Side-chain swaps in a minibinder against MraZ

This site on the transcriptional regulator MraZ mixes acidic and basic side chains with a few nonpolar ones, spread mostly over strands and loops. A helical binder has to cover that surface while repaying the cost of taking charged groups out of water.

Target sequence: MTDRVEYQGDGFGLVDDKGRVAIPASLRSALAANAPRADGKDGGNVVIAVHQKNKCLIAYDPAYRAVLKRQADAREANYTADDGEFDYNIKRRVSHGEEVPFDGSGRCILPGFPRDFANIDKHAFFWGVFDYFEIWDPKTLIDTEGLPDVMKAAARYHLKQKGIAL

Starting minibinder, 76 residues: HIPTKEELDEEEFKEIKKEIEEKIQEEIDELLEILMKVEKEYEALGNTSPALAEIIYILKKMIDFGWDLGFKISFL

All structures here are computed, and each verdict on binding is a prediction from a modeled interface, not a measurement. Each round alters the current lead, initially the starting design, and is compared with it. Swaps are always in the binder, and target residues are marked as such.

Round 1. I28E+E33F+W67G alters both helices. On helix 1, I28 has no steady contact, while E33 rests on target L14 and pairs with target K162. On helix 2, W67 lies against target R20 and R107. If these swaps are made, the binder is predicted to bind worse. No reliable pose emerges. Losing the large ring is a plausible cause, but the three effects cannot be separated.

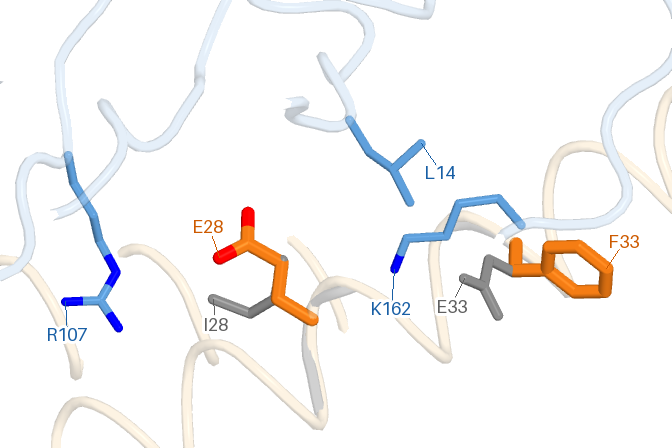
E33F and I28E are overlaid on the lead's pose near target L14, R107 and K162, with old side chains gray, new ones orange and target residues blue. In every panel, a dashed line is a polar contact in that particular model; the text counts only contacts that most of the models share.

Round 2. In E21R+D64Y+G70Q, the original E21 on helix 1 hydrogen-bonds to target S105 and R107. On helix 2, D64 forms salt bridges with target K18 and R20 near target D16, and G70 grazes target D103 and R107. As a result of the swaps, predicted affinity is lost. The binder's placement is uncertain, though removing acids beside basic target residues may be the cost.

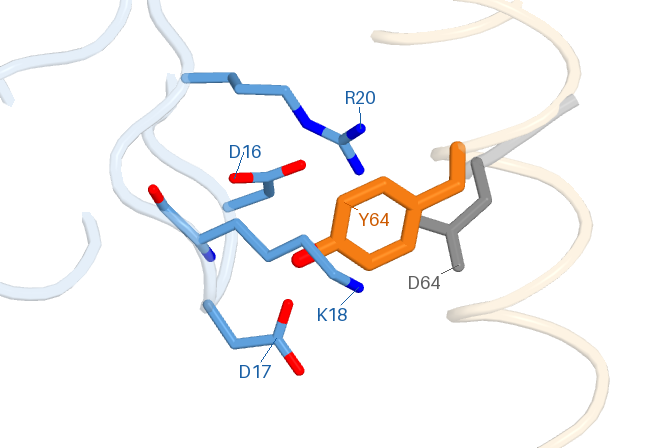
D64Y is overlaid on the lead's pose beside target D16, D17, K18 and R20.

Round 3. E39D shortens a helix 1 acid that forms a salt bridge with target K122. For the modeled complex, this is an affinity-neutral change. D39 only just reaches that lysine, suggesting that the bridge contributes little. The current lead keeps E39.

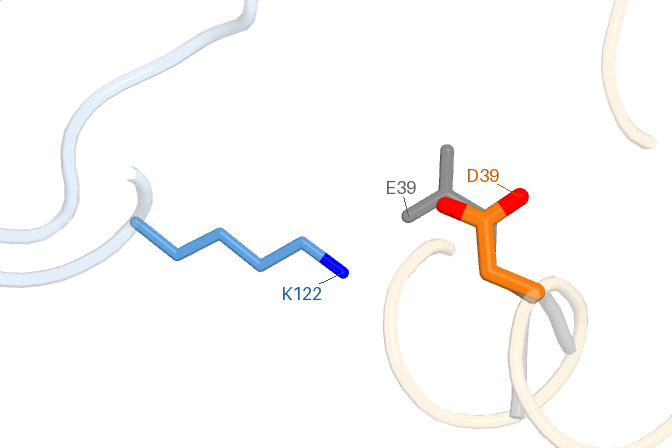
E39D is shown with target K122.

Round 4. I28Q+W67E replaces an isoleucine with no steady target partner and the ring covering target R20 and R107. With these swaps, the binder is expected to bind worse. There is no dependable pose to inspect. An acid may be a poor substitute for a broad ring even beside arginines, or Q28 may disturb the binder's own packing.

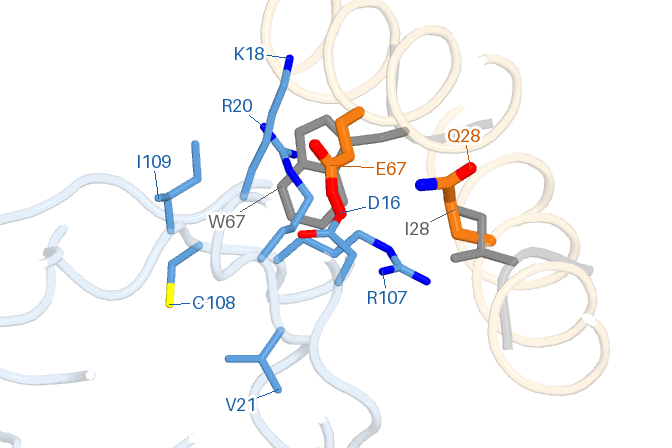
W67E and I28Q are shown with target R20, V21, R107 and I109.

Round 5. H1V+E21K+Q25K changes the terminal H1, which has no lasting contact, and two helix 1 residues. E21 bonds to target S105 and R107, while Q25 touches target A22 and hydrogen-bonds to target R107. Computed affinity falls as a result. The pose is unresolved, but two added lysines could be repelled by that arginine.

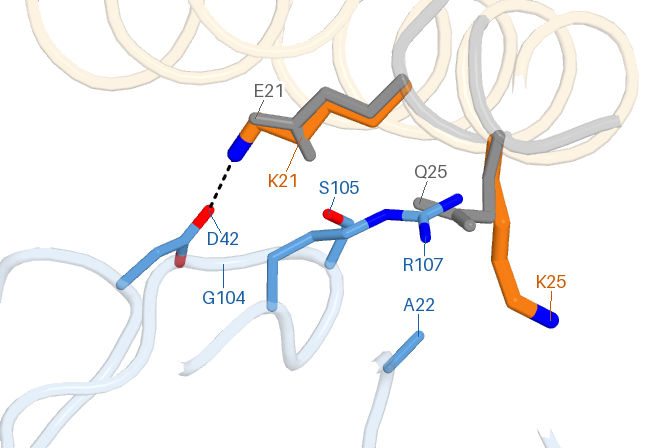
Q25K and E21K appear near target A22, S105 and R107.

Round 6. E33V+G70S+F71W replaces the acid touching target L14 and K162, along with two helix 2 residues that brush target D103. The variant is predicted to be affinity-neutral and is not kept. V33 has no salt bridge and scarcely meets target L14, while S70 hydrogen-bonds to target S105 and W71 rests on target D103. Gains and losses may cancel.

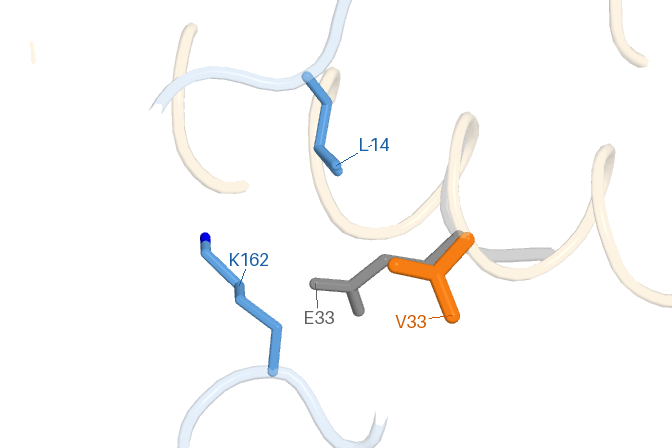
E33V is shown with target L14 and K162.

Round 7. Q25E turns the amide that touches target A22 and bonds to target R107 into an acid of similar size. If this swap is made, the binder is predicted to bind worse. No trustworthy pose is available to explain why. The result cautions against assuming that a nearby arginine makes an acid favorable.

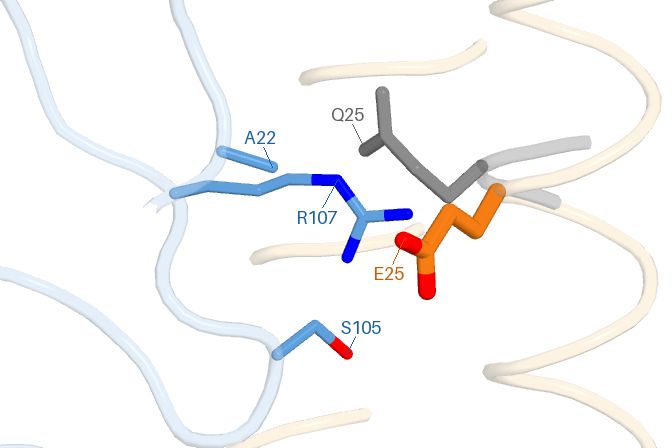
Q25E is shown with target A22, S105 and R107.

Round 8. I28N+E33D+W67D puts short polar side chains in place of I28, which lacks a steady contact, E33, beside target L14 and K162, and W67, over target R20 and R107. Modeled affinity is lost as a result, and the binder cannot be placed with confidence. As in rounds 1 and 4, positions 28 and 67 lose nonpolar bulk together, so either could be responsible.

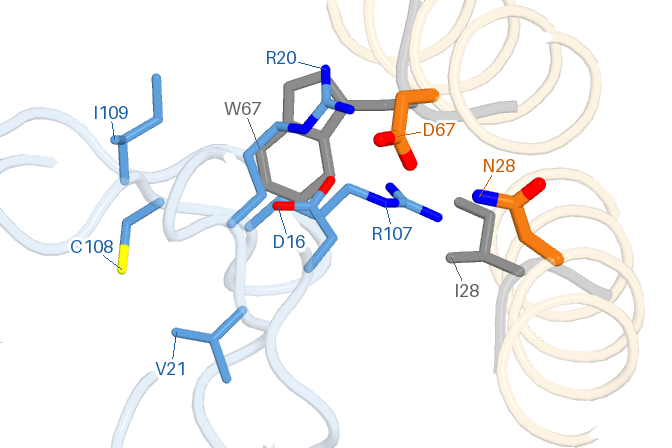
W67D and I28N are overlaid on the lead's pose near target R20, V21, R107 and I109.

Round 9. E21Q+Q25K revisits the pair that contacts target A22, S105 and R107. In the computed complex this is an affinity-neutral change, and the current lead stands. Q21 hydrogen-bonds to target R107, while K25 keeps only the contact with target A22. Elsewhere, F75 gains a backbone bond to target K41 and D29 leaves target L14. Lysine is tolerated at 25 here, which casts suspicion on E21K or the combined charge in round 5.

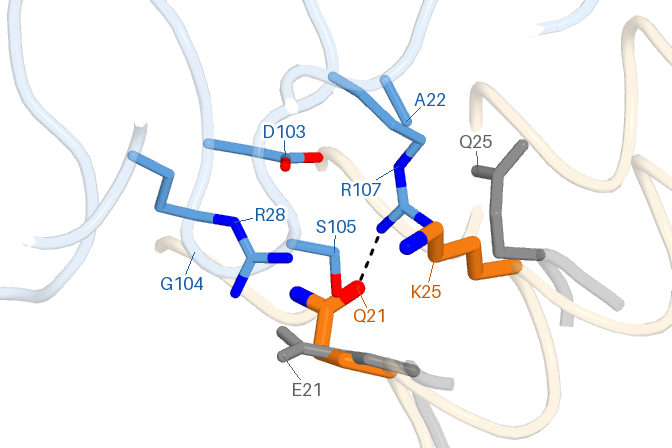
E21Q and Q25K appear with target A22, D103, S105 and R107.

Round 10. I24W+L32R changes two helix 1 residues: I24 skims target R107, and L32 sits against target L14 and D16. With both swaps, the binder is expected to bind worse. The model settles on no clear pose. Tryptophan may crowd the interface, or arginine may suit the leucine contact poorly despite the nearby acid.

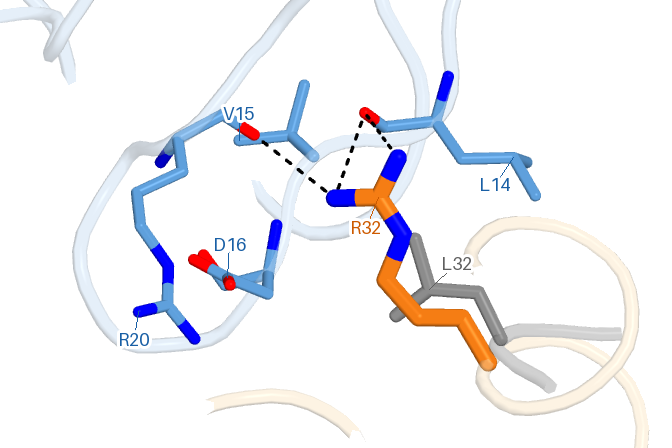
L32R is shown with target L14, V15, D16 and R20.

Round 11. D29E+E33D+D64N makes three conservative swaps. D29 and E33 both touch target L14, E33 pairs with target K162, and D64 pairs with target K18 and R20. As a result of the swaps, predicted affinity drops. The new contacts are uncertain, but neutralizing D64 would remove its salt bridges, which is one possible cause.

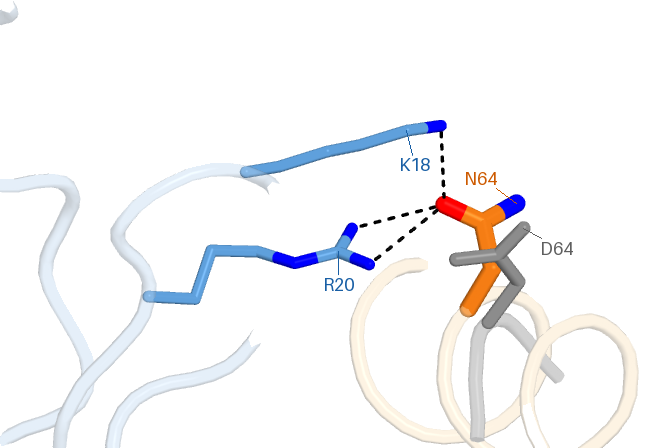
D64N is shown with target K18 and R20.

Round 12. K14Y+W67Y+S74D involves K14 on helix 1, with no steady contact, W67 over target R20 and R107, and S74 on helix 2 against target D103. The variant is predicted to be affinity-enhancing and becomes the current lead. Y14 touches and hydrogen-bonds to target D42, and Y67 still covers both arginines. D74 bonds to the backbone of target G104 despite the like charge of target D103, while D29 loses touch with target L14. Adding hydrogen bonds while retaining a ring may explain the gain, though no swap is isolated.

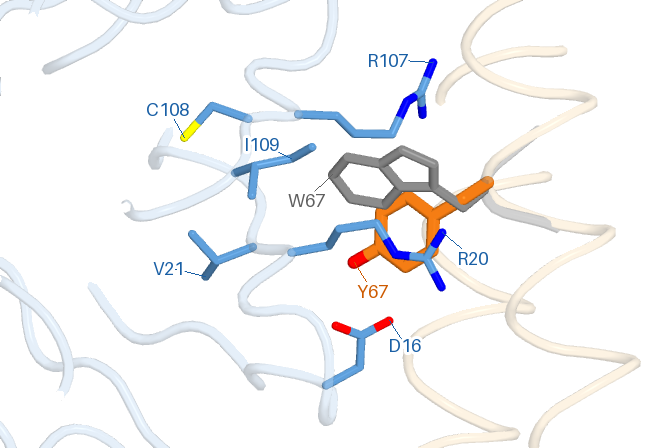
W67Y appears among target D16, R20, V21 and R107.

Round 13. Y14K+E33L removes the tyrosine on target D42 and the acid that touches target L14 and pairs with target K162. If these swaps are made, the binder is predicted to bind better, and both carry forward. K14 has no steady partner, but L33 lies against target L14 and I164. D29 returns to target L14, and M36 reaches target H123. Nonpolar packing at 33 seems to be worth more than the salt bridge, and Y14 appears dispensable.

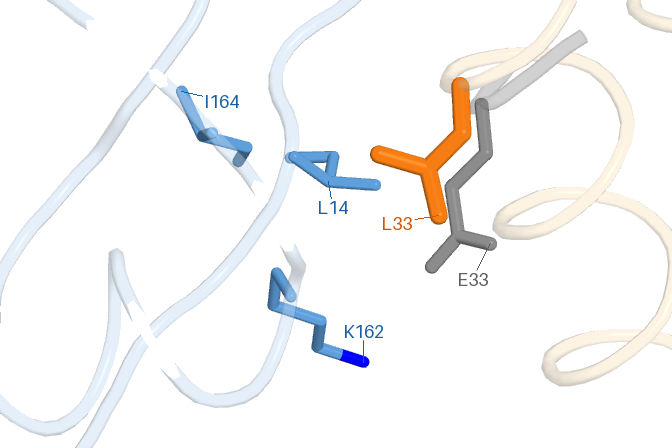
E33L is shown with target L14, K162 and I164.

Round 14. E21G removes a side chain that, in the current lead, bonds to target S105 and forms a salt bridge with target R107, close to the acidic target D103. Computed affinity is gained as a result, and G21 is kept. The backbone hydrogen bond to target R107 survives, while M36 slips off target H123. Relief of charge repulsion or crowding may outweigh the lost side-chain bonds.

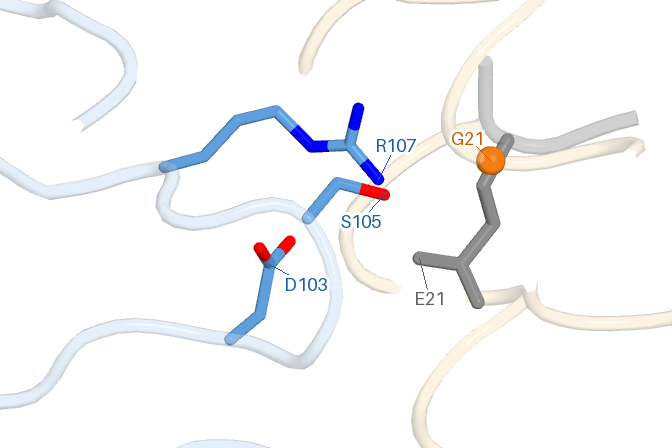
E21G is shown with target D103, S105 and R107.

Round 15. M36E+F75A replaces a helix 1 methionine lying on target L14 and K122 and a helix 2 phenylalanine that grazes target K41. For the modeled complex this is an affinity-enhancing change, and both swaps join the current lead. E36 touches target K122 and H123 and hydrogen-bonds to the histidine, while A75 has no steady contact. L33 now also meets target K162, and K40 bonds to the backbone of target A165. A better polar match around 36 is plausible, though F75A may contribute.

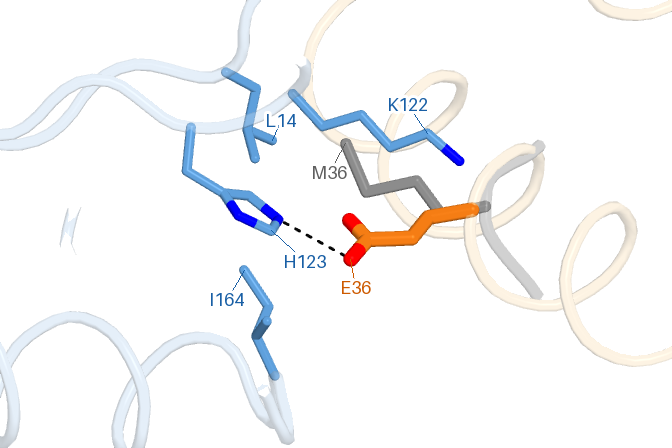
M36E appears with target L14, K122, H123 and I164.

Round 16. E22D+L33M alters the helix 1 acid paired with target R28 and the leucine against target L14, K162 and I164. With these swaps, the binder is expected to bind about equally well, and neither is kept. M33 meets the same three residues, suggesting that either nonpolar chain serves. D22 trades its salt bridge for hydrogen bonds to target S105, and binder K18 comes near the like charge of target R28.

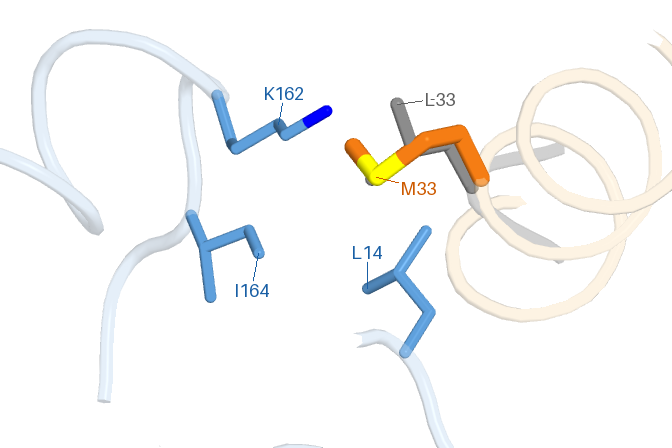
L33M is shown with target L14, K162 and I164.

Round 17. D29L+L32K+G70D replaces D29 on target L14, L32 on target L14 and D16, and G70, which now has a backbone bond to target R107. As a result, predicted affinity falls sharply. L29 still touches target L14. K32 keeps its neighbors, pairs with target D16 and bonds to the backbone of target L14 and R20. D70 bonds to target S105 but sits near the acidic target D103. Q25 shifts from target A22 to target S105, and positions 21, 25 and 70 all lose their bonds to target R107. That disruption, perhaps with the cost of burying new charges, probably outweighs the added bonds.

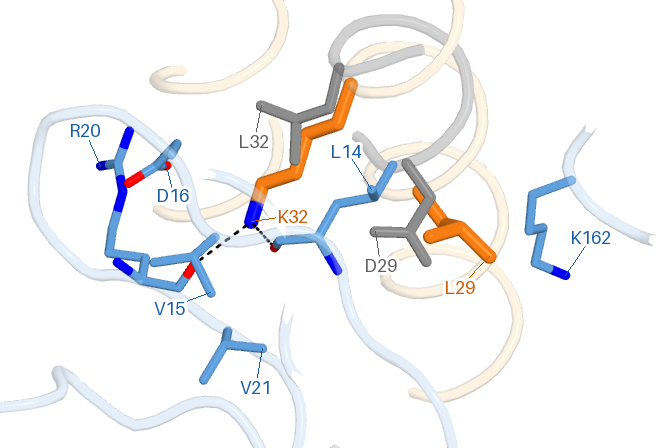
L32K and D29L appear with target L14, D16, R20 and K162.

The best design is the lead from round 15, which carries E21G+E33L+M36E+W67Y+S74D+F75A. It is predicted to bind far better than the start, with a confidently modeled interface.

Final sequence: HIPTKEELDEEEFKEIKKEIGEKIQEEIDELLLILEKVEKEYEALGNTSPALAEIIYILKKMIDFGYDLGFKIDAL

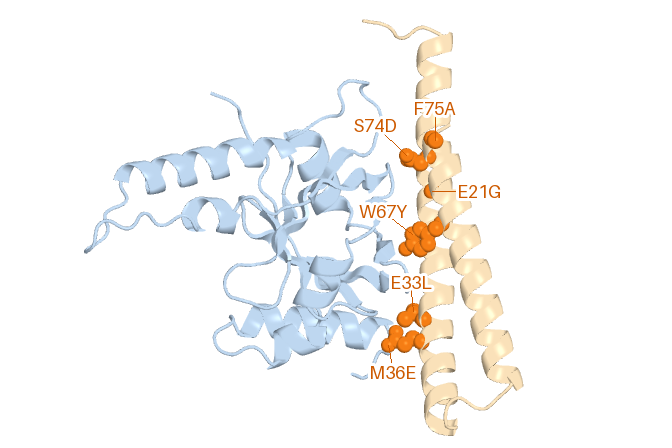
The whole final complex has the target in pale blue and the binder in pale orange, with side chains that differ from the start as orange spheres.

The predictions favor a binder that engages target R107 from both helices. Glycines at 21 and 70 make backbone hydrogen bonds with it, the neutral amide Q25 also bonds to it, and an aromatic ring at 67 spans it and target R20. Along helix 1, they favor leucine at 32 and leucine or methionine at 33 against target L14, with 33 also reaching target I164, followed by glutamate at 36 beside target K122 and H123. The best design also retains I28 and the acid at 64 facing target K18 and R20, although neither is tested alone.

The predictions disfavor glutamate at 21 or 25, even with an arginine close by. Less directly, the combined swaps argue against positive charge at 21 or 32, polar residues at 28, and loss of the ring at 67. An extra salt bridge appears to be a poor trade here if it displaces nonpolar packing or the hydrogen bonds around target R107.